User: The target is an AlpA family transcriptional regulator from Bradyrhizobium: MSIVFLRLPAVKERTGLKETTIYKGIAERTFPPSIPLTERCVGWREDQIVAWCEAKAEGRAIRFDAPAPAKRKRLRA

The starting design is a 69-residue minibinder: GPNLPHSIEPVFVRLFAGESEELVREYFGTKAEAEYILRRLERMAREDPDPDILRIIRAMRRIVRDHPQ

Folding the sequences together gives this model.
Amino acid sequence: MSIVFLRLPAVKERTGLKETTIYKGIAERTFPPSIPLTERCVGWREDQIVAWCEAKAEGRAIRFDAPAPAKRKRLRA
Amino acid sequence: GPNLPHSIEPVFVRLFAGESEELVREYFGTKAEAEYILRRLERMAREDPDPDILRIIRAMRRIVRDHPQ
Repeated sequence: MSIVFLRLPAVKERTGLKETTIYKGIAERTFPPSIPLTERCVGWREDQIVAWCEAKAEGRAIRFDAPAPAKRKRLRA
Repeated sequence: GPNLPHSIEPVFVRLFAGESEELVREYFGTKAEAEYILRRLERMAREDPDPDILRIIRAMRRIVRDHPQ
């Protein structure tokens, strides 16, 4: 199985959601969390976006993993 | 670590979920990094003046104000 990543503009286009709504869904675990692709960009797995769209079209509830932990300031030795 | 504070998402998500401003402030190494995120949130609010983003902006203003660097 191949994994495809979508960037925010494609996620917005496919879902019809505003950016604020996406982040609220991630916090509530009702929208797929993003994945860091590089140190400066994130993406969403396409298969998770498809699963979300299918659940919405069918009126089903769906839950996703908690978002990845945000970077913490690291202790220095 | 490549965890630069370029992404709004982790900051938005943590503040939306009610994480303490002190813990979120520790995410930023400098006041300038926090200001950068605040400006991006303010841009989002101009396009989508949602009550939750406005509340998050108020929290970020305090985080910037109180940042020691």

Where do they meet?

Expert: Mainly along a target helix. Binder I8, E9, F12, V13 and F16, in helix 1, cover the target stretch from T20 to E28, with M44 from helix 3 alongside. Binder D48, D50 and D52 form salt bridges with target K18 and K24, while P10 and Y27 reach the target's tail around A70. Every structure and binding outcome here is a computational prediction, not a measured result.

User: With that design as the baseline, what does F12Y+E26D do?

Expert: The calculation rates it about level, so the baseline stays. Binder residue 12 keeps target Y23 and K24 and trades T20 for A27 as the pose shifts. Binder D26 in helix 2, like the glutamate before it, only grazes the target's tail. An added hydroxyl on the ring seems tolerable here.

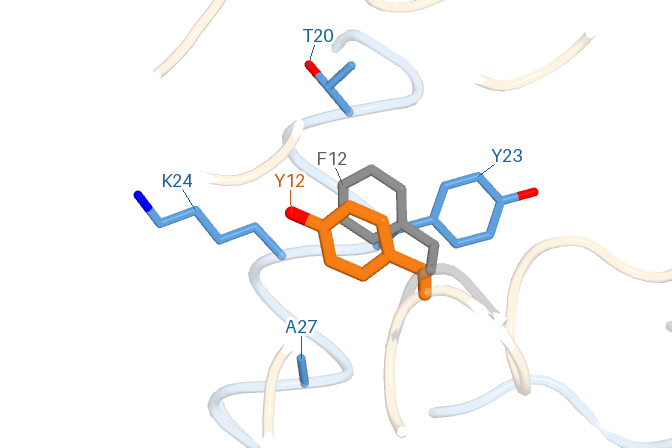
F12Y, with the old side chain gray, the new one orange, and target T20, Y23, K24 and A27 blue. The close-ups each come from a single predicted structure, whose polar contacts are dashed; only those that persist from model to model count as bonds in the text.

User: And F12L+R14D+F16D?

Expert: This mutant is strongly disfavored by the calculation, and no reliable pose emerges. It removes both helix 1 rings that lie against target K24 and adds acids, one at position 14, which has no stable contact in the baseline. Lost nonpolar cover is a plausible cause, though the mutations cannot be separated.

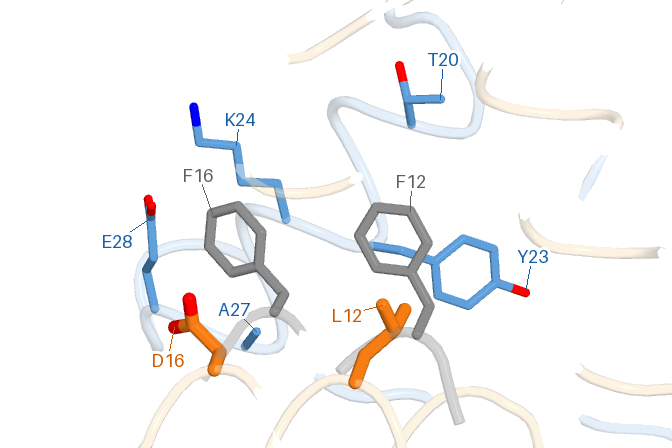
F16D and F12L near target T20, Y23, K24, A27 and E28.

User: What about N3V+F12L?

Expert: It is a poorer predicted binder. L12 holds target Y23 but lets go of T20 and K24, and the pose shifts. In the binder's opening loop, V3 loses the asparagine's faint touch on the tail. Leucine may be too small to span the phenylalanine's patch.

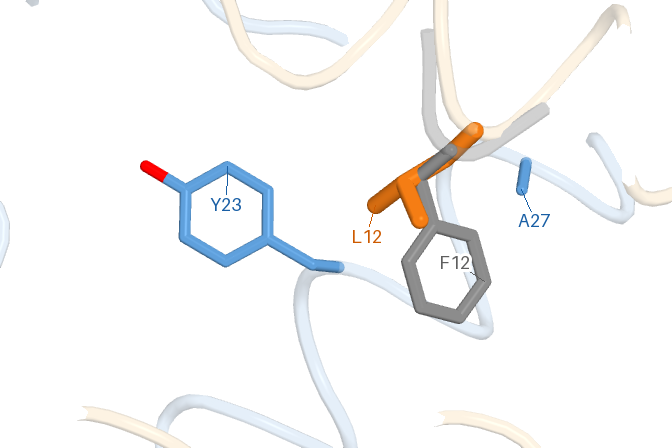
F12L near target Y23 and A27, with the old binder laid onto the new pose.

User: How does F12W+R14N+I53M fare?

Expert: It is far inferior by the score. W12 keeps target T20 and Y23 but loses K24 in a shifted pose. Binder residue 14 has no steady partner before or after, and M53 in helix 4 drops a slight touch on target T20. These small changes do not fully explain so large a fall.

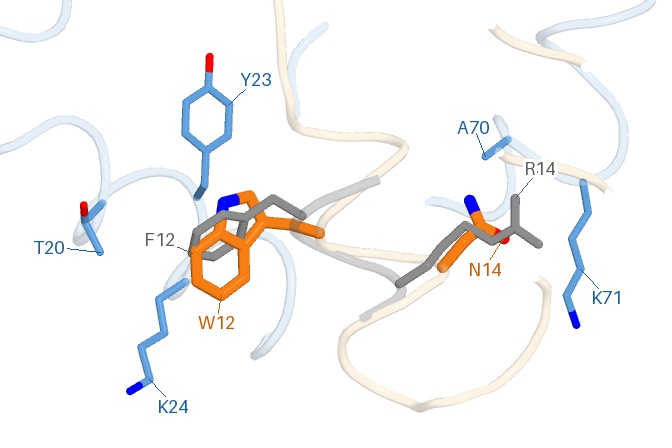
F12W and R14N with target T20, Y23, K24, A70 and K71.

User: What happens with H6F+F16K?

Expert: The calculation disfavors it. Binder F6 loses the histidine's contact with target R40, and K16 retains only A27 from the phenylalanine's patch of K24, A27 and E28. A lysine beside target K24 may be repelled, but either mutation could contribute.

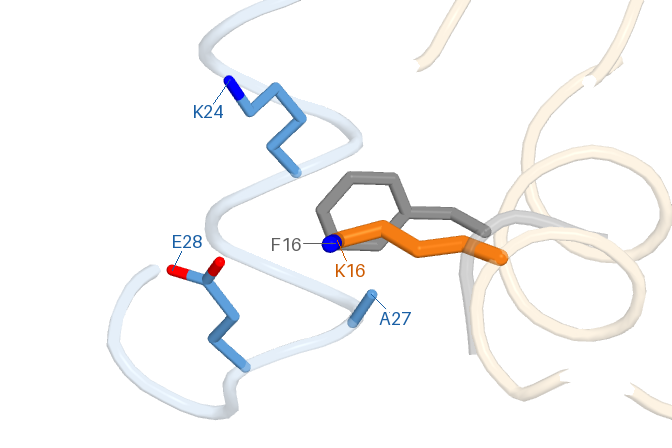
F16K beside target K24, A27 and E28.

User: And S7P+I53L?

Expert: This is a better predicted binder and becomes the baseline. Binder S7 has no steady contact, whereas P7 rests on V42 in a target strand. Proline offers a nonpolar ring and may stiffen the loop. L53 still only brushes target T20. Binder R40 gains a salt bridge to target E19, while D48 loses its hydrogen bond to T20. The new packing points to proline, though it is not tested alone.

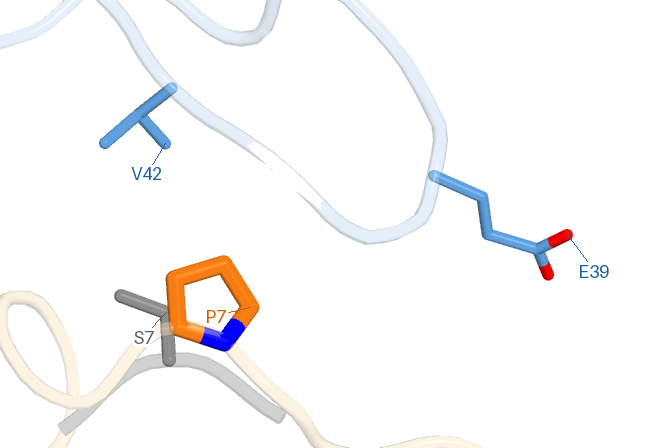
S7P near target E39 and V42.

User: From there, what does F28Y+E47K do?

Expert: It is inferior by the score. The binder's loop residue 28 loses a light touch on target L75, and residue 47 in helix 3 loses one on K18. Binder R40's bridge to target E19 also disappears. Reversing a charge near K18 may be unfavorable.

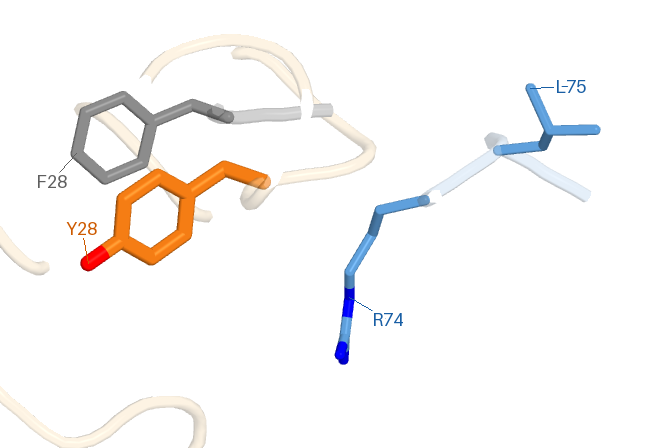
F28Y near target R74 and L75.

User: What about F12W+F28Y?

Expert: The pair is disfavored by the calculation. W12 keeps target Y23 and K24 but loses T20, and Y28 leaves L75. Nearby, binder V13 comes off target I26 and M44 comes off Y23, suggesting that the larger ring disturbs its neighbors' fit.

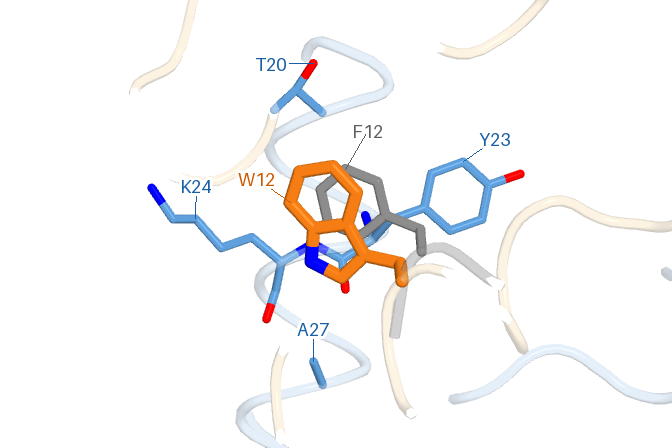
F12W with target T20, Y23, K24 and A27.

User: How about Y27L+L53F?

Expert: That gives a much poorer predicted binder. L27 in helix 2 keeps target A70 but loses L75, while F53 goes from grazing T20 to pressing on T20 and Y23. The pose shifts, separating binder F12 from target T20, V13 from I26 and F16 from K24. The new ring may crowd helix 1 out of place.

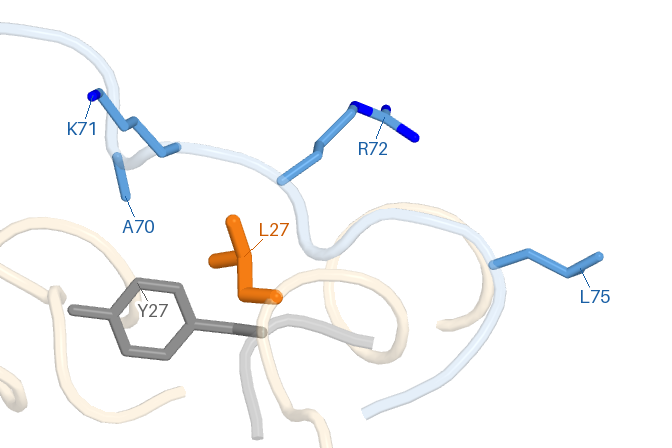
Y27L near target A70, K71, R72 and L75.

User: And V13L+F28Y+M44E?

Expert: The calculation heavily disfavors it and finds no dependable pose. In the baseline, binder V13 fits among target I26, A27 and P67, M44 lies on E19, T20 and Y23, and F28 skims L75. Leucine might crowd the first site, and glutamate brings like charge toward target E19, but neither effect is isolated.

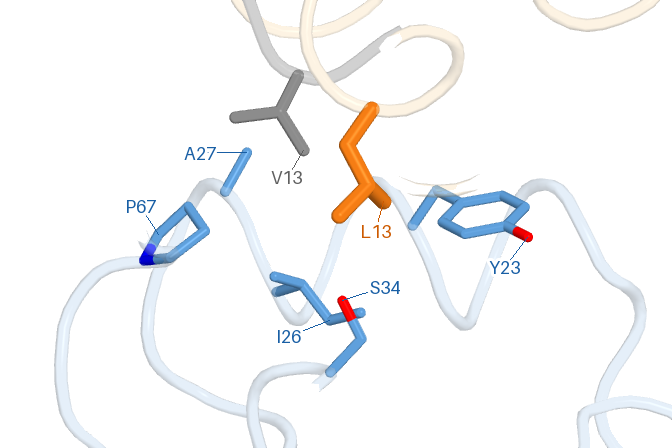
V13L among target Y23, I26, A27, S34 and P67.

User: What does E9R+D52G do?

Expert: By the score, it is far inferior. R9 still lies on target Y23 and I26 and adds packing on S34 and W44, but the glutamate's hydrogen bonds to S34 are gone. G52 gives up the salt bridge to target K24 and may loosen binder helix 4. Removing acids probably suits this basic surface badly.

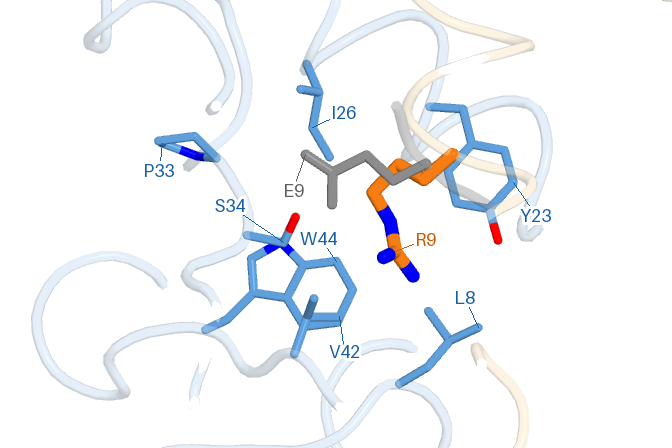
E9R with target Y23, I26, S34 and W44.

User: What about P5H+F28W?

Expert: It is a poorer predicted binder. In the opening loop, H5 settles on target V42, where proline only brushes R40. W28 loses the faint touch on target L75, and binder Y27 gains K71. The contacts do not explain the decline.

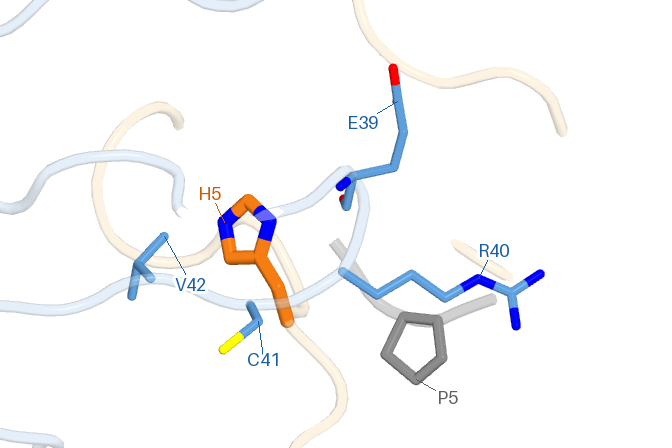
P5H near target E39, R40, C41 and V42, with the old binder laid onto the new pose.

User: And F12Y+F16Q?

Expert: This mutant is strongly disfavored by the calculation. Y12 retains only target Y23 and Q16 only A27, so neither covers K24. Since F12Y is tolerated in an earlier mutant, suspicion falls on losing the ring at 16, although the background differs.

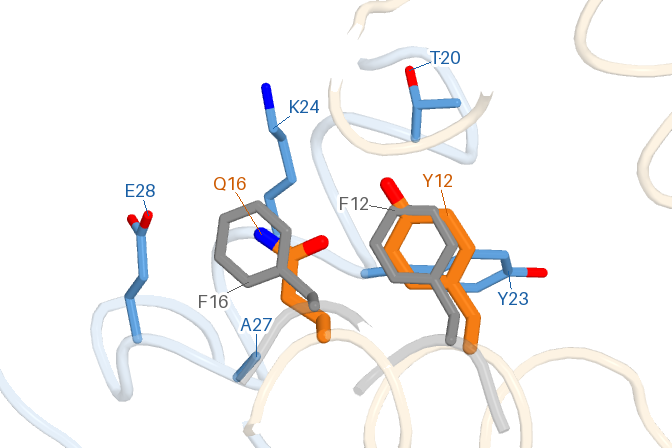
F12Y and F16Q with target T20, Y23, K24, A27 and E28.

User: How does H6F+Y27L+G29L fare?

Expert: It is superior by the score and becomes the baseline. Binder residue 6 goes from a glancing contact with target L75 to packing on R72, residue 27 moves from A70 and L75 to K71 and R72, and residue 29 grazes R72 instead of L75. Nonpolar groups can lie along the carbon stems of such basic residues. The pose shifts, bringing binder P7 onto target C41 and binder E9 and P10 onto V42, while I8 leaves target Y23. H6F and Y27L each appear in an earlier disfavored mutant, so their effects may depend on the accompanying mutations.

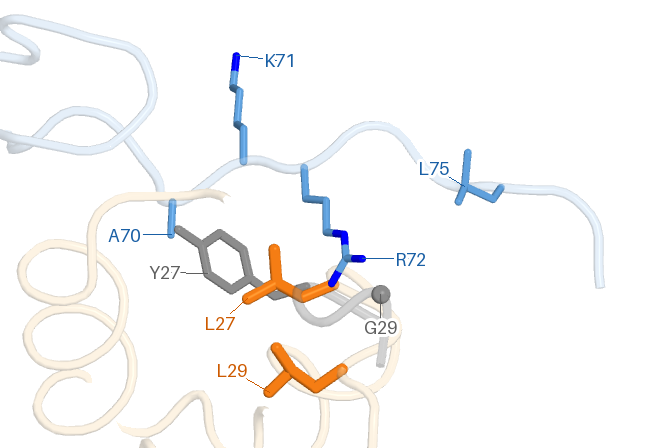
Y27L and G29L near target A70, K71, R72 and L75.

User: From that baseline, what about F6L+M44L?

Expert: It is a far poorer predicted binder, with no trustworthy pose. The mutations replace the binder ring on target R72 and the methionine on E19 and Y23. Leucine may lack the flat face of one and the flexible reach of the other, so hydrophobicity alone seems insufficient.

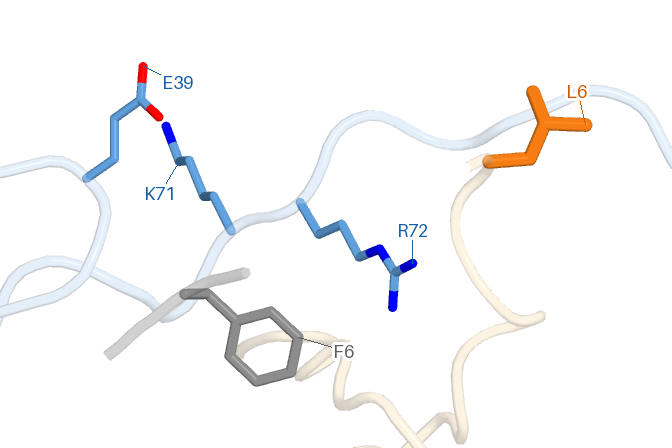
F6L near target E39, K71 and R72, with the mutant laid onto the earlier design's pose.

User: And P10Q+S20A?

Expert: The calculation favors it, and it becomes the baseline. Binder Q10 preserves proline's packing on target V42 and A70 and adds a hydrogen bond to the A68 backbone. Binder L27 also gains a backbone hydrogen bond to target R72. Position 20 in binder helix 2 has no steady contact either way. Glutamine plausibly secures the tail, though alanine could help by stabilizing its helix.

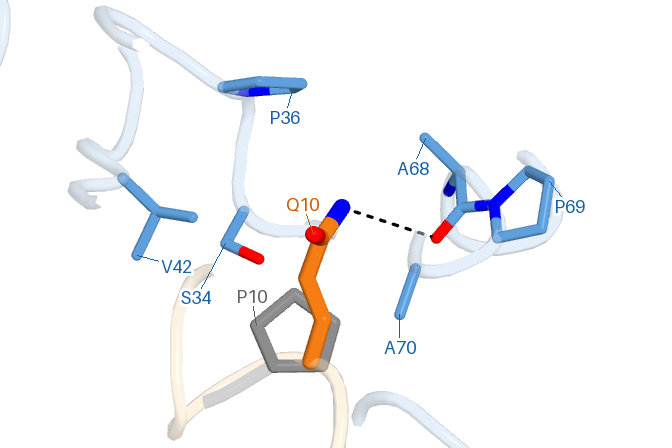
P10Q with target V42, A68, P69 and A70.

User: What does V13Y+D50P do?

Expert: It is much inferior by the score. Y13 keeps target I26 and P67 but loses Y23 and A27, perhaps being too bulky for the valine's niche. P50 touches target T20 but cannot form the aspartate's salt bridge to K24. Binder F6 also leaves target R72, and D48 loses its hydrogen bond to T20.

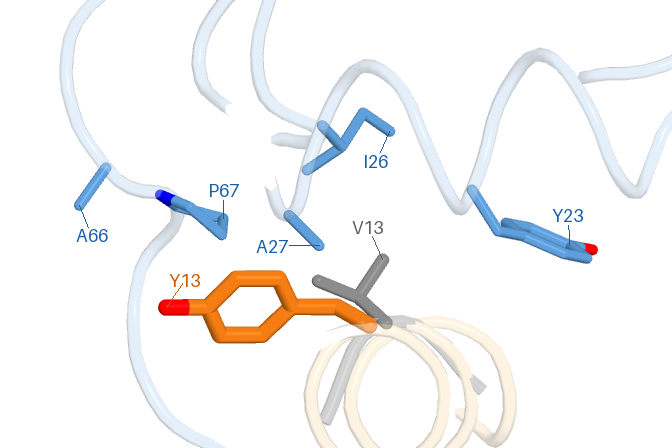
V13Y with target Y23, I26, A27 and P67.

User: Which design comes out best overall?

Expert: The one carrying H6F+S7P+P10Q+S20A+Y27L+G29L+I53L. It is a far better predicted binder than the start, with a confidently modelled interface: GPNLPFPIEQVFVRLFAGEAEELVRELFLTKAEAEYILRRLERMAREDPDPDLLRIIRAMRRIVRDHPQ

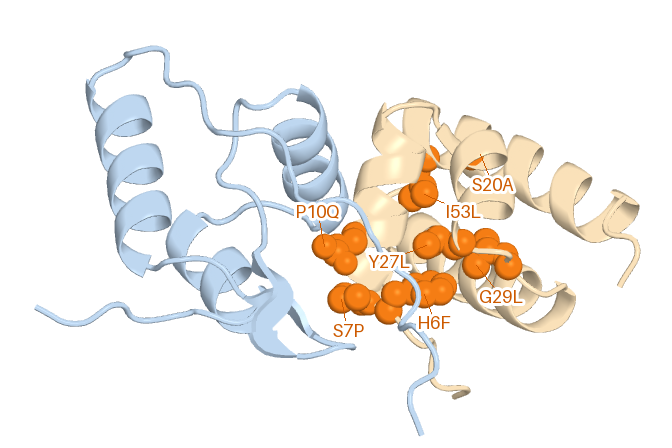
The final complex, target pale blue and binder pale orange, with side chains that differ from the start as orange spheres.

User: What does this target want from a binder?

Expert: The predictions favor a nonpolar center on the target helix around Y23: phenylalanine at binder 12, with tyrosine tolerated in one background, a compact valine at 13, phenylalanine at 16 and methionine at 44. Around it they favor acids, with binder D48 by target K18 and T20, D50 and D52 paired with K24, and E9 kept against Y23 and V42.

On the target's strand and tail, they favor binder P7 against C41 and V42, Q10 bonding to the A68 backbone, and F6 and L27 around K71 and R72. Binder F28 adds a backbone hydrogen bond to target R72, and E33 a salt bridge.

They disfavor mutants with leucine or tryptophan at binder 12, polar residues at 16, larger side chains at 13, tyrosine or tryptophan at 28, phenylalanine at 53, a replacement for M44, or loss of the acids facing target K24. Every mutant combines mutations, so these preferences for individual positions remain inferences.